The target is a bacterial methylated-DNA--protein-cysteine methyltransferase.

Target sequence: MFVVDSLIGPLGVSVVEDTVVGVRFGVRPGPAGTHPAAQELAAYFAGELTEFAVPVEMPGGSEFERAVWAEIAKIPYGEMITYGAIATALGDPGAARAVGTACNHNPVPVIVPCHRVVGAGGKMVGFGGGLDRKRKLLELEARVALTRSWG

Starting binder sequence: SIEELERKFKRRENGMRTLANFIEWLAANGSDDADRERLRRLRRMYRRARRKHRRFERRLARAARQ

The two are predicted to dock like this:
């Protein structure tokens, strides 16, 4: 595991060979990594990267959770969708609460963008990093998306 | 070219929509004085972007006619 400093605090990144398998919030300071994920995360927080190219593998999770995480991975930079929209996309429109729980269990947050999932009317249900980190991620993406659109 | 203007128009709409969505989220989830101040700044930013976009829309409409 290596550490990436960020505007949302230090992130612990776990890898198996070339593949990212975990990101954790609020870790102790630690050694910087040389893995490409360290460079991509730094670029993301600098507002310079909108799509991650590093390989990701999501360890564990139920079949439902894996399906949710696959839908989350499709959400474009700067966009938000609702828990209900994900539930509908999975063919189970009544499952919005379960989608929120799956978002909270995302083992690779930031890179797999569960922060882009929100409740109807903007209510937060699932984000393991807390409301403040979610706000900072969404604000970063909104500001960068606007800046890039003008120019 | 008209095609370049149309692509720029769509990009600007997308960026404005992104900011509007975040403003709505923050309004629903923000609770302290710092969040109210963030909302005021973001709403001003959105209004400026909207004015520029409306001017651009008129430019695109003129270019599309001739």
């Amino acid at each position: 595991m290596f550490v990436v400093d960020s505007l949302i605090g230090p992130l612990g990144v776990s890898v198996v060979e070339d593949t990212v398998v975990g990101v954790r919030f609020g870790v102790r300071p630690g050694p910087a990594g040389t893995h490409p994920a360290a460079q991509e995360l730094a670029a993301y927080f600098a507002g310079e990267l909108t799509e991650f190219a590093v390989p990701v593998e999501m360890p564990g999770g139920s079949e439902f959770e894996r399906a949710v995480w696959a839908e989350i991975a499709k959400i474009p930079y700067g966009e938000m969708i609702t828990y209900g929209a994900i539930a509908t996309a999975l063919g189970d429109p009544g499952a919005a609460r379960a989608v929120g729980t799956a978002c909270n269990h995302n083992p690779v947050p930031v890179i797999v963008p569960c922060h882009r999932v929100v409740g109807a009317g903007g209510k937060m249900v699932g984000f393991g990093g807390g409301l403040d980190r979610k706000r900072k991620l969404l604000e970063l993406e909104a500001r960068v998306a606007l800046t890039r659109s003008w120019g | 070219s008209i095609e370049e203007l149309e692509r720029k128009f769509k990009r600007r709409e997308n960026g404005m929509r992104t900011l509007a969505n975040f403003i709505e989220w923050l309004a629903a989830n923000g609770s302290d004085d710092a969040d109210r101040e963030r909302l005021r700044r973001l709403r001003r930013m959105y209004r400026r972007a909207r004015r520029k976009h409306r001017r651009f829309e008129r430019r695109l409409a003129r270019a599309a006619r001739q």

Every structure and outcome here reflects a computer's prediction of the interface, not a laboratory measurement.

What does putting tyrosine in place of Leu26 and isoleucine in place of Ala28 do to predicted binding? It strengthens it, and this variant replaces the starting binder as the baseline. Leu26 only grazes the target's Arg135, whereas tyrosine rests against it. Ala28 hardly reaches the target's Gly121 and Gly122, whereas isoleucine packs on Gly122. Both larger side chains plausibly fill spare room, though their contributions cannot be separated.

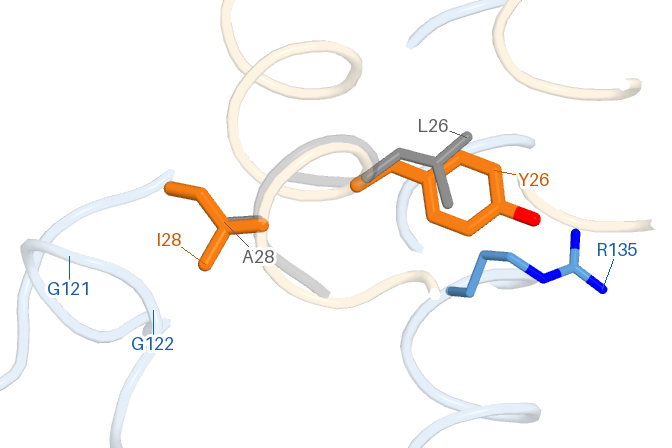
Tyrosine in place of Leu26 and isoleucine in place of Ala28 near the target's Gly121, Gly122 and Arg135, with old side chains gray, new ones orange and target residues blue. In every panel, a dashed line is a polar contact in that particular model; the discussion ignores those that don't recur across predictions.

True or false: a variant with glutamate in place of Phe22, leucine in place of Ile28 and histidine in place of Lys52 is predicted to outperform the baseline. False, it falls far behind, with no reliable placement on the target. In the baseline, Phe22 lies against the target's Arg135, Leu138, Glu139 and Ala142, Ile28 against Gly122, and Lys52 against Trp150. Trading a buried ring for a negative charge beside Glu139 is the likeliest cause, but the other mutations may contribute.

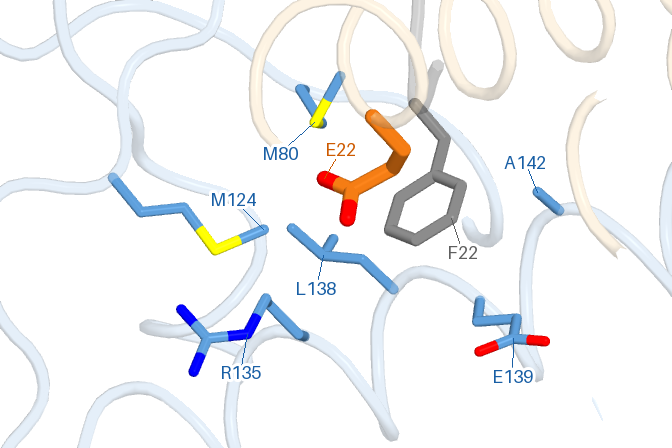
Glutamate in place of Phe22, with the target's Arg135, Leu138, Glu139 and Ala142.

If tyrosine in place of Arg12, histidine in place of Tyr26 and glycine in place of Ala49 were the only differences from the baseline, would predicted binding stay the same? No, it would drop sharply, leaving the docking uncertain. Arg12 normally leans on the target's Ser149 and Trp150, Tyr26 on Arg135, and Ala49 on Leu146 and Trp150. Glycine removes a small nonpolar contact and may loosen the second helix, though no single mutation can be blamed.

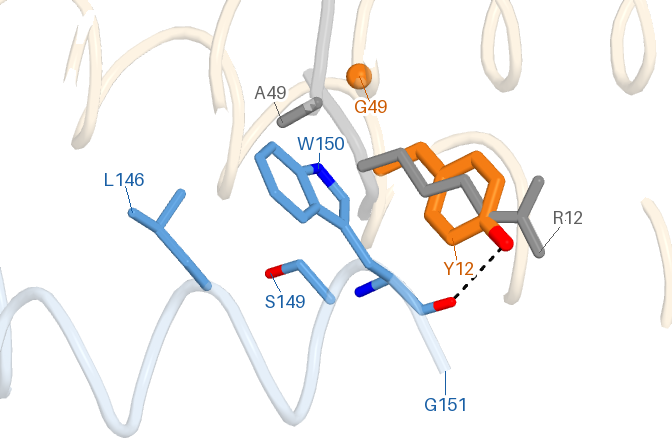
Tyrosine in place of Arg12 and glycine in place of Ala49, near the target's Leu146, Ser149 and Trp150.

I need a binder predicted to be at least as good as the baseline. Does a variant with alanine in place of both Gly15 and Ile28 clear that bar? No, it falls far short and finds no convincing position. Gly15 just brushes the target's Ala145, Leu146 and Ser149, so even a methyl group might crowd that spot. Shortening Ile28 probably also gives up its packing on the target's Gly122.

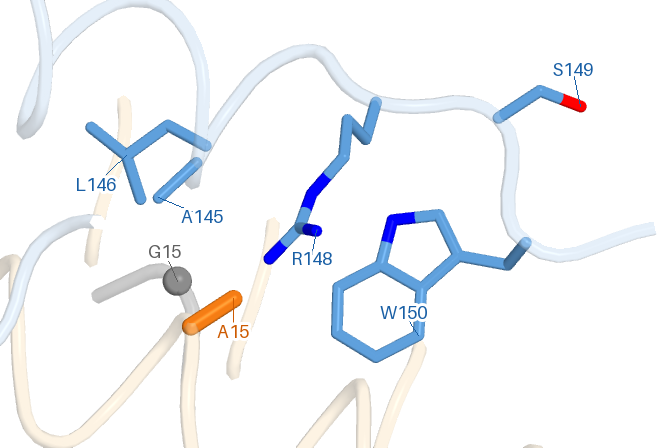
Alanine in place of Gly15, facing the target's Ala145, Leu146 and Ser149.

What does leucine in place of Met16 do to modelled binding? It strengthens it, and the mutation joins the baseline. Methionine makes only glancing contact with the target's Leu146, while leucine settles against it. A branched, less flexible side chain seems to suit this hydrophobic patch.

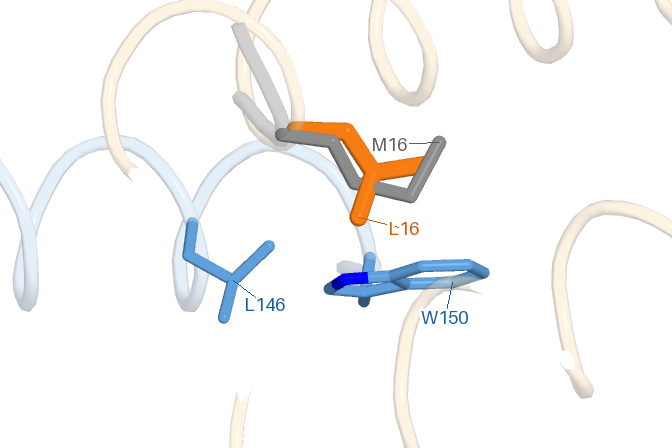
Leucine in place of Met16, beside the target's Leu146 and Trp150.

True or false: a variant with alanine in place of Thr18, glutamate in place of Ala34 and glutamine in place of Arg54 is expected to outperform the baseline. True, and all three mutations are kept. Thr18 touches the target's Gly78, Ala142 and Ala145, while alanine retains only Gly78. Binder positions 34 and 54 make no lasting contact before or after. The contacts do not explain the gain, which might come from alanine's preference for helices or from the binder's reduced positive charge.

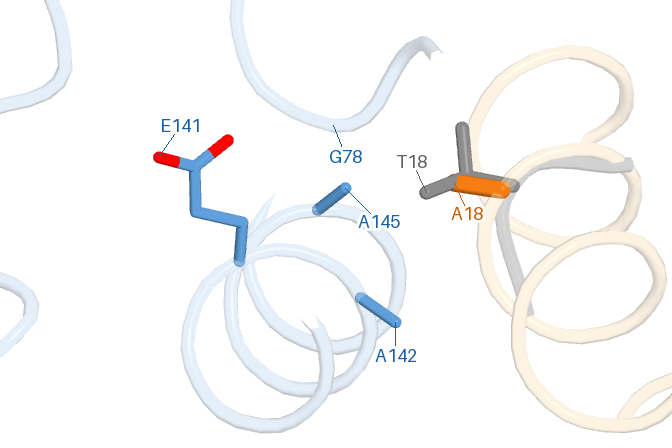
Alanine in place of Thr18, near the target's Gly78, Ala142 and Ala145.

If glutamate in place of Arg41 were the only difference from the baseline, would predicted binding stay the same? Yes, roughly, so the baseline stands. Arg41 has no stable partner on the target, whereas glutamate forms a salt bridge with Arg143. Meanwhile the binder's Arg12 loses contact with the target's Ser149. That loss may offset the bridge, or a charge pair exposed to water may simply be worth little.

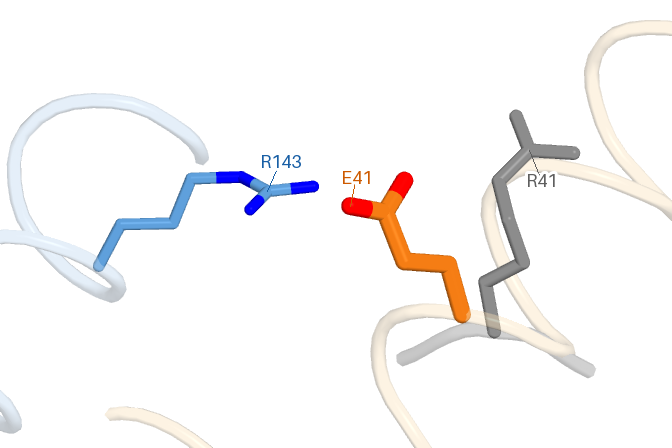
Glutamate in place of Arg41, with the target's Arg143.

I need predicted binding no weaker than the baseline's. Does alanine in place of Arg65 deliver it? Yes, it about matches the baseline, though it is not adopted. Neither side chain makes steady contact with the target from this spot near the binder's C-terminus, which fits the lack of effect.

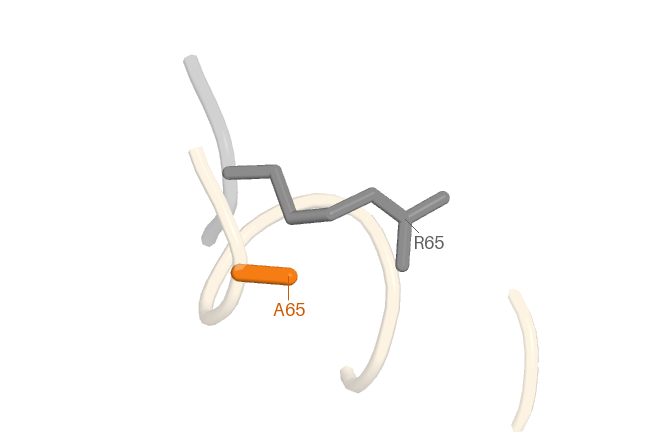
Alanine in place of Arg65, with no target residue close enough to draw.

What does histidine in place of Arg38 do to computed binding? It weakens it, so arginine stays. Arg38 sits near the target's Arg135, an apparently awkward pairing of positive charges, while histidine packs against the target's Glu139 and hydrogen-bonds to it. The new contacts look more favorable, so they do not account for the decline.

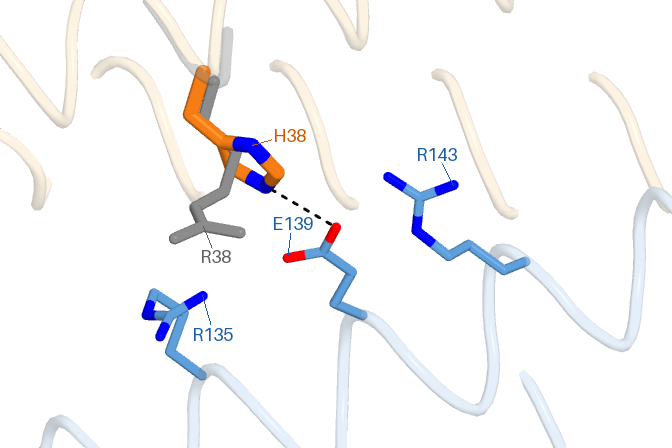
Histidine in place of Arg38, with the target's Arg135, Glu139 and Arg143.

True or false: the variant with aspartate in place of Lys52 is predicted to outperform the baseline. True, and it becomes the new baseline. Lysine lies against the target's Trp150, whereas aspartate hydrogen-bonds to it. Tryptophan's ring NH is a natural donor for a carboxylate, and that bond may outweigh the accompanying loss of contact between the binder's Arg12 and the target's Ser149.

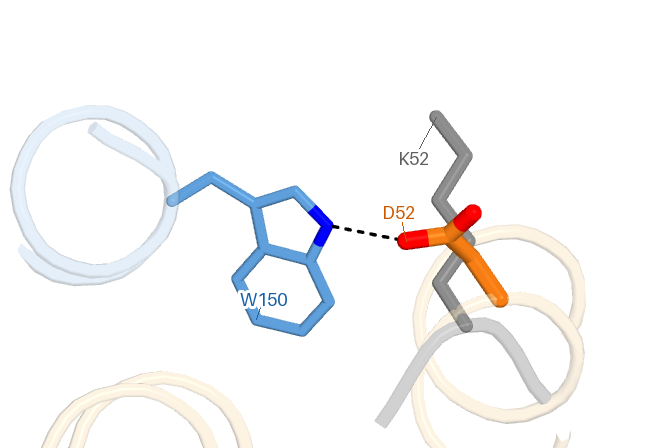
Aspartate in place of Lys52, beside the target's Trp150.

If tyrosine in place of Phe22 were the only difference from the baseline, would predicted binding stay the same? No, it would fall steeply, with no trustworthy docked arrangement. Phenylalanine fits among the target's Arg135, Leu138, Glu139 and Ala142, and tyrosine adds only a hydroxyl. The site probably lacks room for that group or a partner for it. This reading also fits the earlier variant with polar glutamate here.

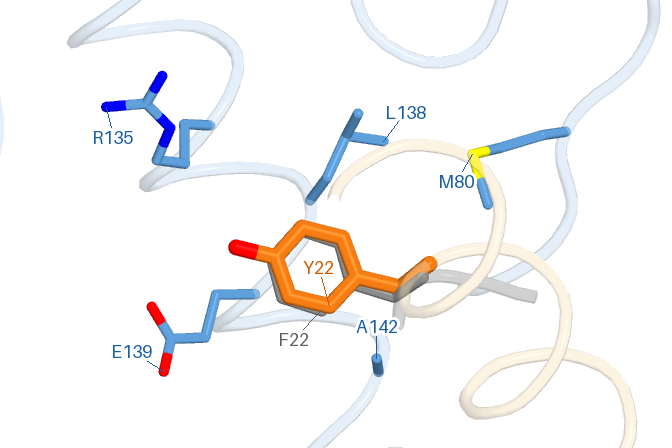
Tyrosine in place of Phe22, among the target's Met80, Arg135, Leu138, Glu139 and Ala142.

I need a binder expected to at least equal the baseline. Does a variant with leucine in place of Arg11 and glycine in place of both Asn21 and Asp52 qualify? No, it misses by a wide margin, and its position on the target is unresolved. In the baseline, Arg11 rests on the target's Ser149, Asn21 skims Met80, and Asp52 hydrogen-bonds to Trp150. Glycine cannot make that side-chain bond, and a new glycine in each helix may destabilize the fold, but the effects are entangled.

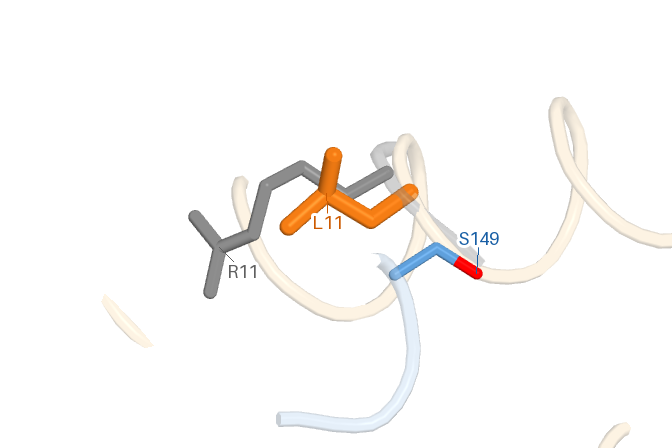
Leucine in place of Arg11 near the target's Ser149, with the variant laid onto the baseline's pose.

What does asparagine in place of Leu42 do to predicted binding? It strengthens it, and the mutation is carried forward. Leucine merely presses against the target's Glu139, while asparagine hydrogen-bonds to both Glu139 and Arg143. An amide can donate and accept hydrogen bonds, which probably suits these oppositely charged neighbors better than a hydrocarbon does.

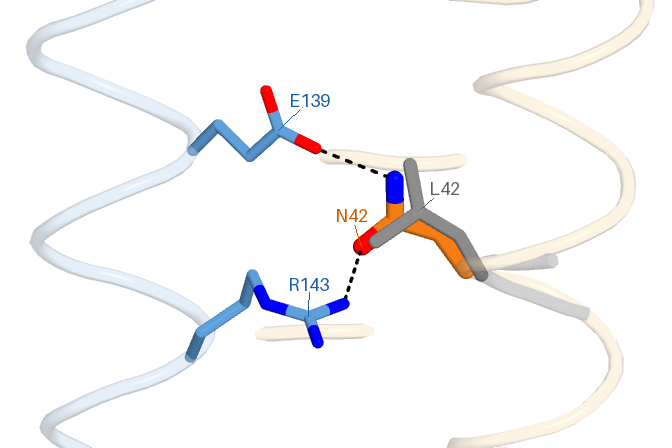
Asparagine in place of Leu42, with the target's Glu139 and Arg143.

True or false: the variant with aspartate in place of Asn21 is predicted to outperform the baseline. False, the two roughly tie, and asparagine remains. These similarly sized side chains both only graze the target's Met80, so the added charge apparently has little to act on.

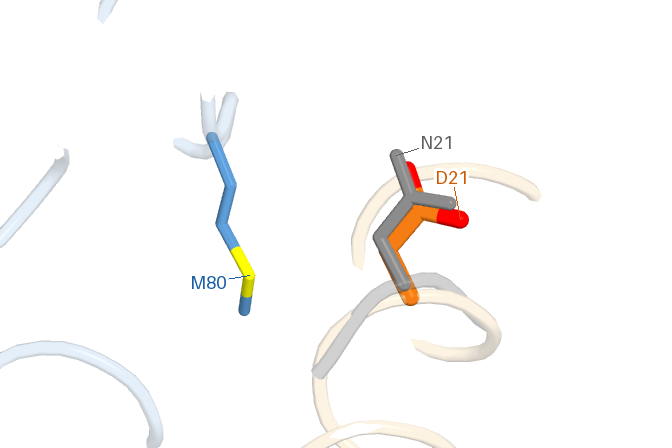
Aspartate in place of Asn21, near the target's Met80.

If lysine in place of Asn14 and glutamine in place of His53 were the only differences from the baseline, would modelled binding stay the same? No, it would increase, and both mutations enter the baseline. Asn14 has no consistent contact, but the longer, positive lysine forms a salt bridge with the target's Glu79. Glutamine packs on the target's Trp150 as histidine does, and the binder's Arg11 gains a hydrogen bond to the backbone of the target's Ser149. The new polar contacts are plausible causes, though neither mutation is tested alone.

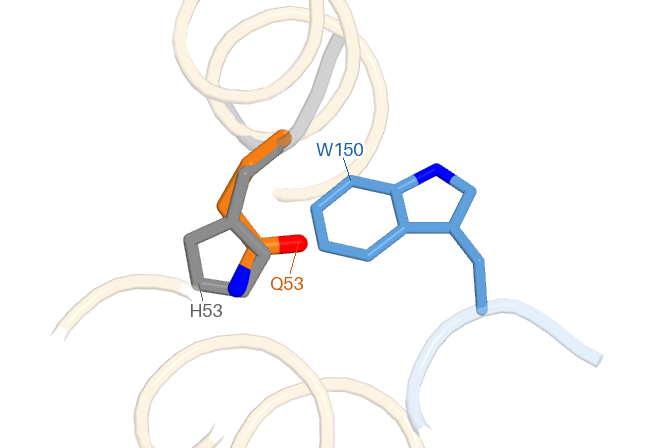
Glutamine in place of His53, beside the target's Trp150.

I need a binder predicted to do at least as well as the baseline. Does a variant with asparagine in place of Leu19, phenylalanine in place of Asn21 and aspartate in place of Asn42 manage that? No, it falls far short, with no dependable binding position. In the baseline, Leu19 lightly touches the target's Ala142, Arg143 and Leu146, Asn21 skims Met80, and Asn42 bonds to Glu139 and Arg143. Aspartate may repel Glu139, asparagine brings polarity to a largely nonpolar spot, and phenylalanine may be too bulky. Any of these could be responsible.

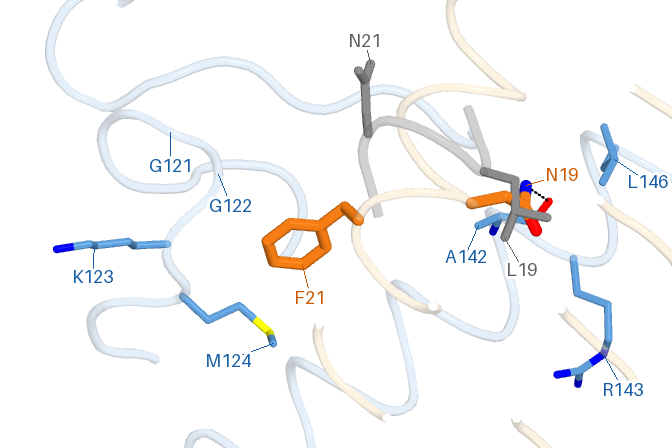
Asparagine in place of Leu19 and phenylalanine in place of Asn21, with the target's Gly121, Gly122, Met124, Ala142, Arg143 and Leu146.

The best design overall is the baseline that gains Lys14 and Gln53. It also carries Leu16, Ala18, Tyr26, Ile28, Glu34, Asn42, Asp52 and Gln54. It is predicted to bind far better than the starting binder, through a confidently modelled interface.

Final binder sequence: SIEELERKFKRREKGLRALANFIEWYAINGSDDEDRERLRRNRRMYRRARRDQQRFERRLARAARQ

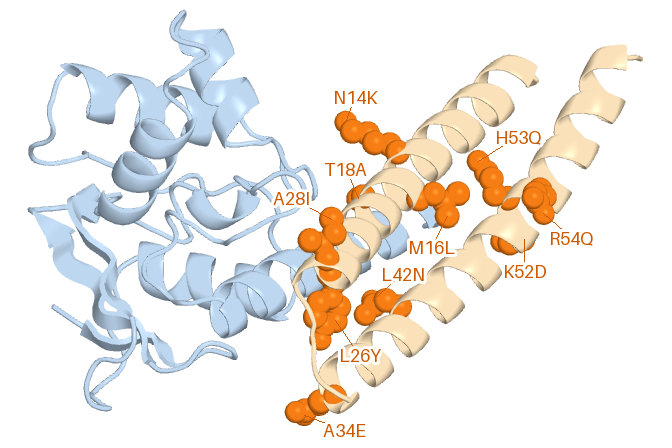
The whole final complex, with the target pale blue, the binder pale orange and the side chains that differ from the start as orange spheres.

So what does this target want from a binder? The predictions favor an aromatic center, with the binder's Phe22 against the target's Leu138 and Ala142. Beside it, the binder's Trp25, which no variant alters, contacts the target's Met80, Val118, Leu131, Lys134, Arg135 and Leu138. Tyr26 and Ile28 extend this packing to the target's Arg135 and glycine loop. Around the target's Leu146 and Trp150, the favored design uses the nonpolar Leu16, Met45 and Ala49, flanked by Arg12 and Gln53.

For polar contacts, the predictions favor a neutral amide at binder position 42 for the target's Glu139 and Arg143, a hydrogen-bond acceptor at 52 for Trp150, and probably a positive charge at 14 for Glu79. They prefer arginine to histidine at 38, so a new polar contact alone does not guarantee a gain. The clearest thing to avoid is a polar group at binder position 22, even a single hydroxyl. New glycines in the helices, a larger residue at 15, polarity at 19 and an acid at 42 also look risky, although each is tested only alongside other mutations.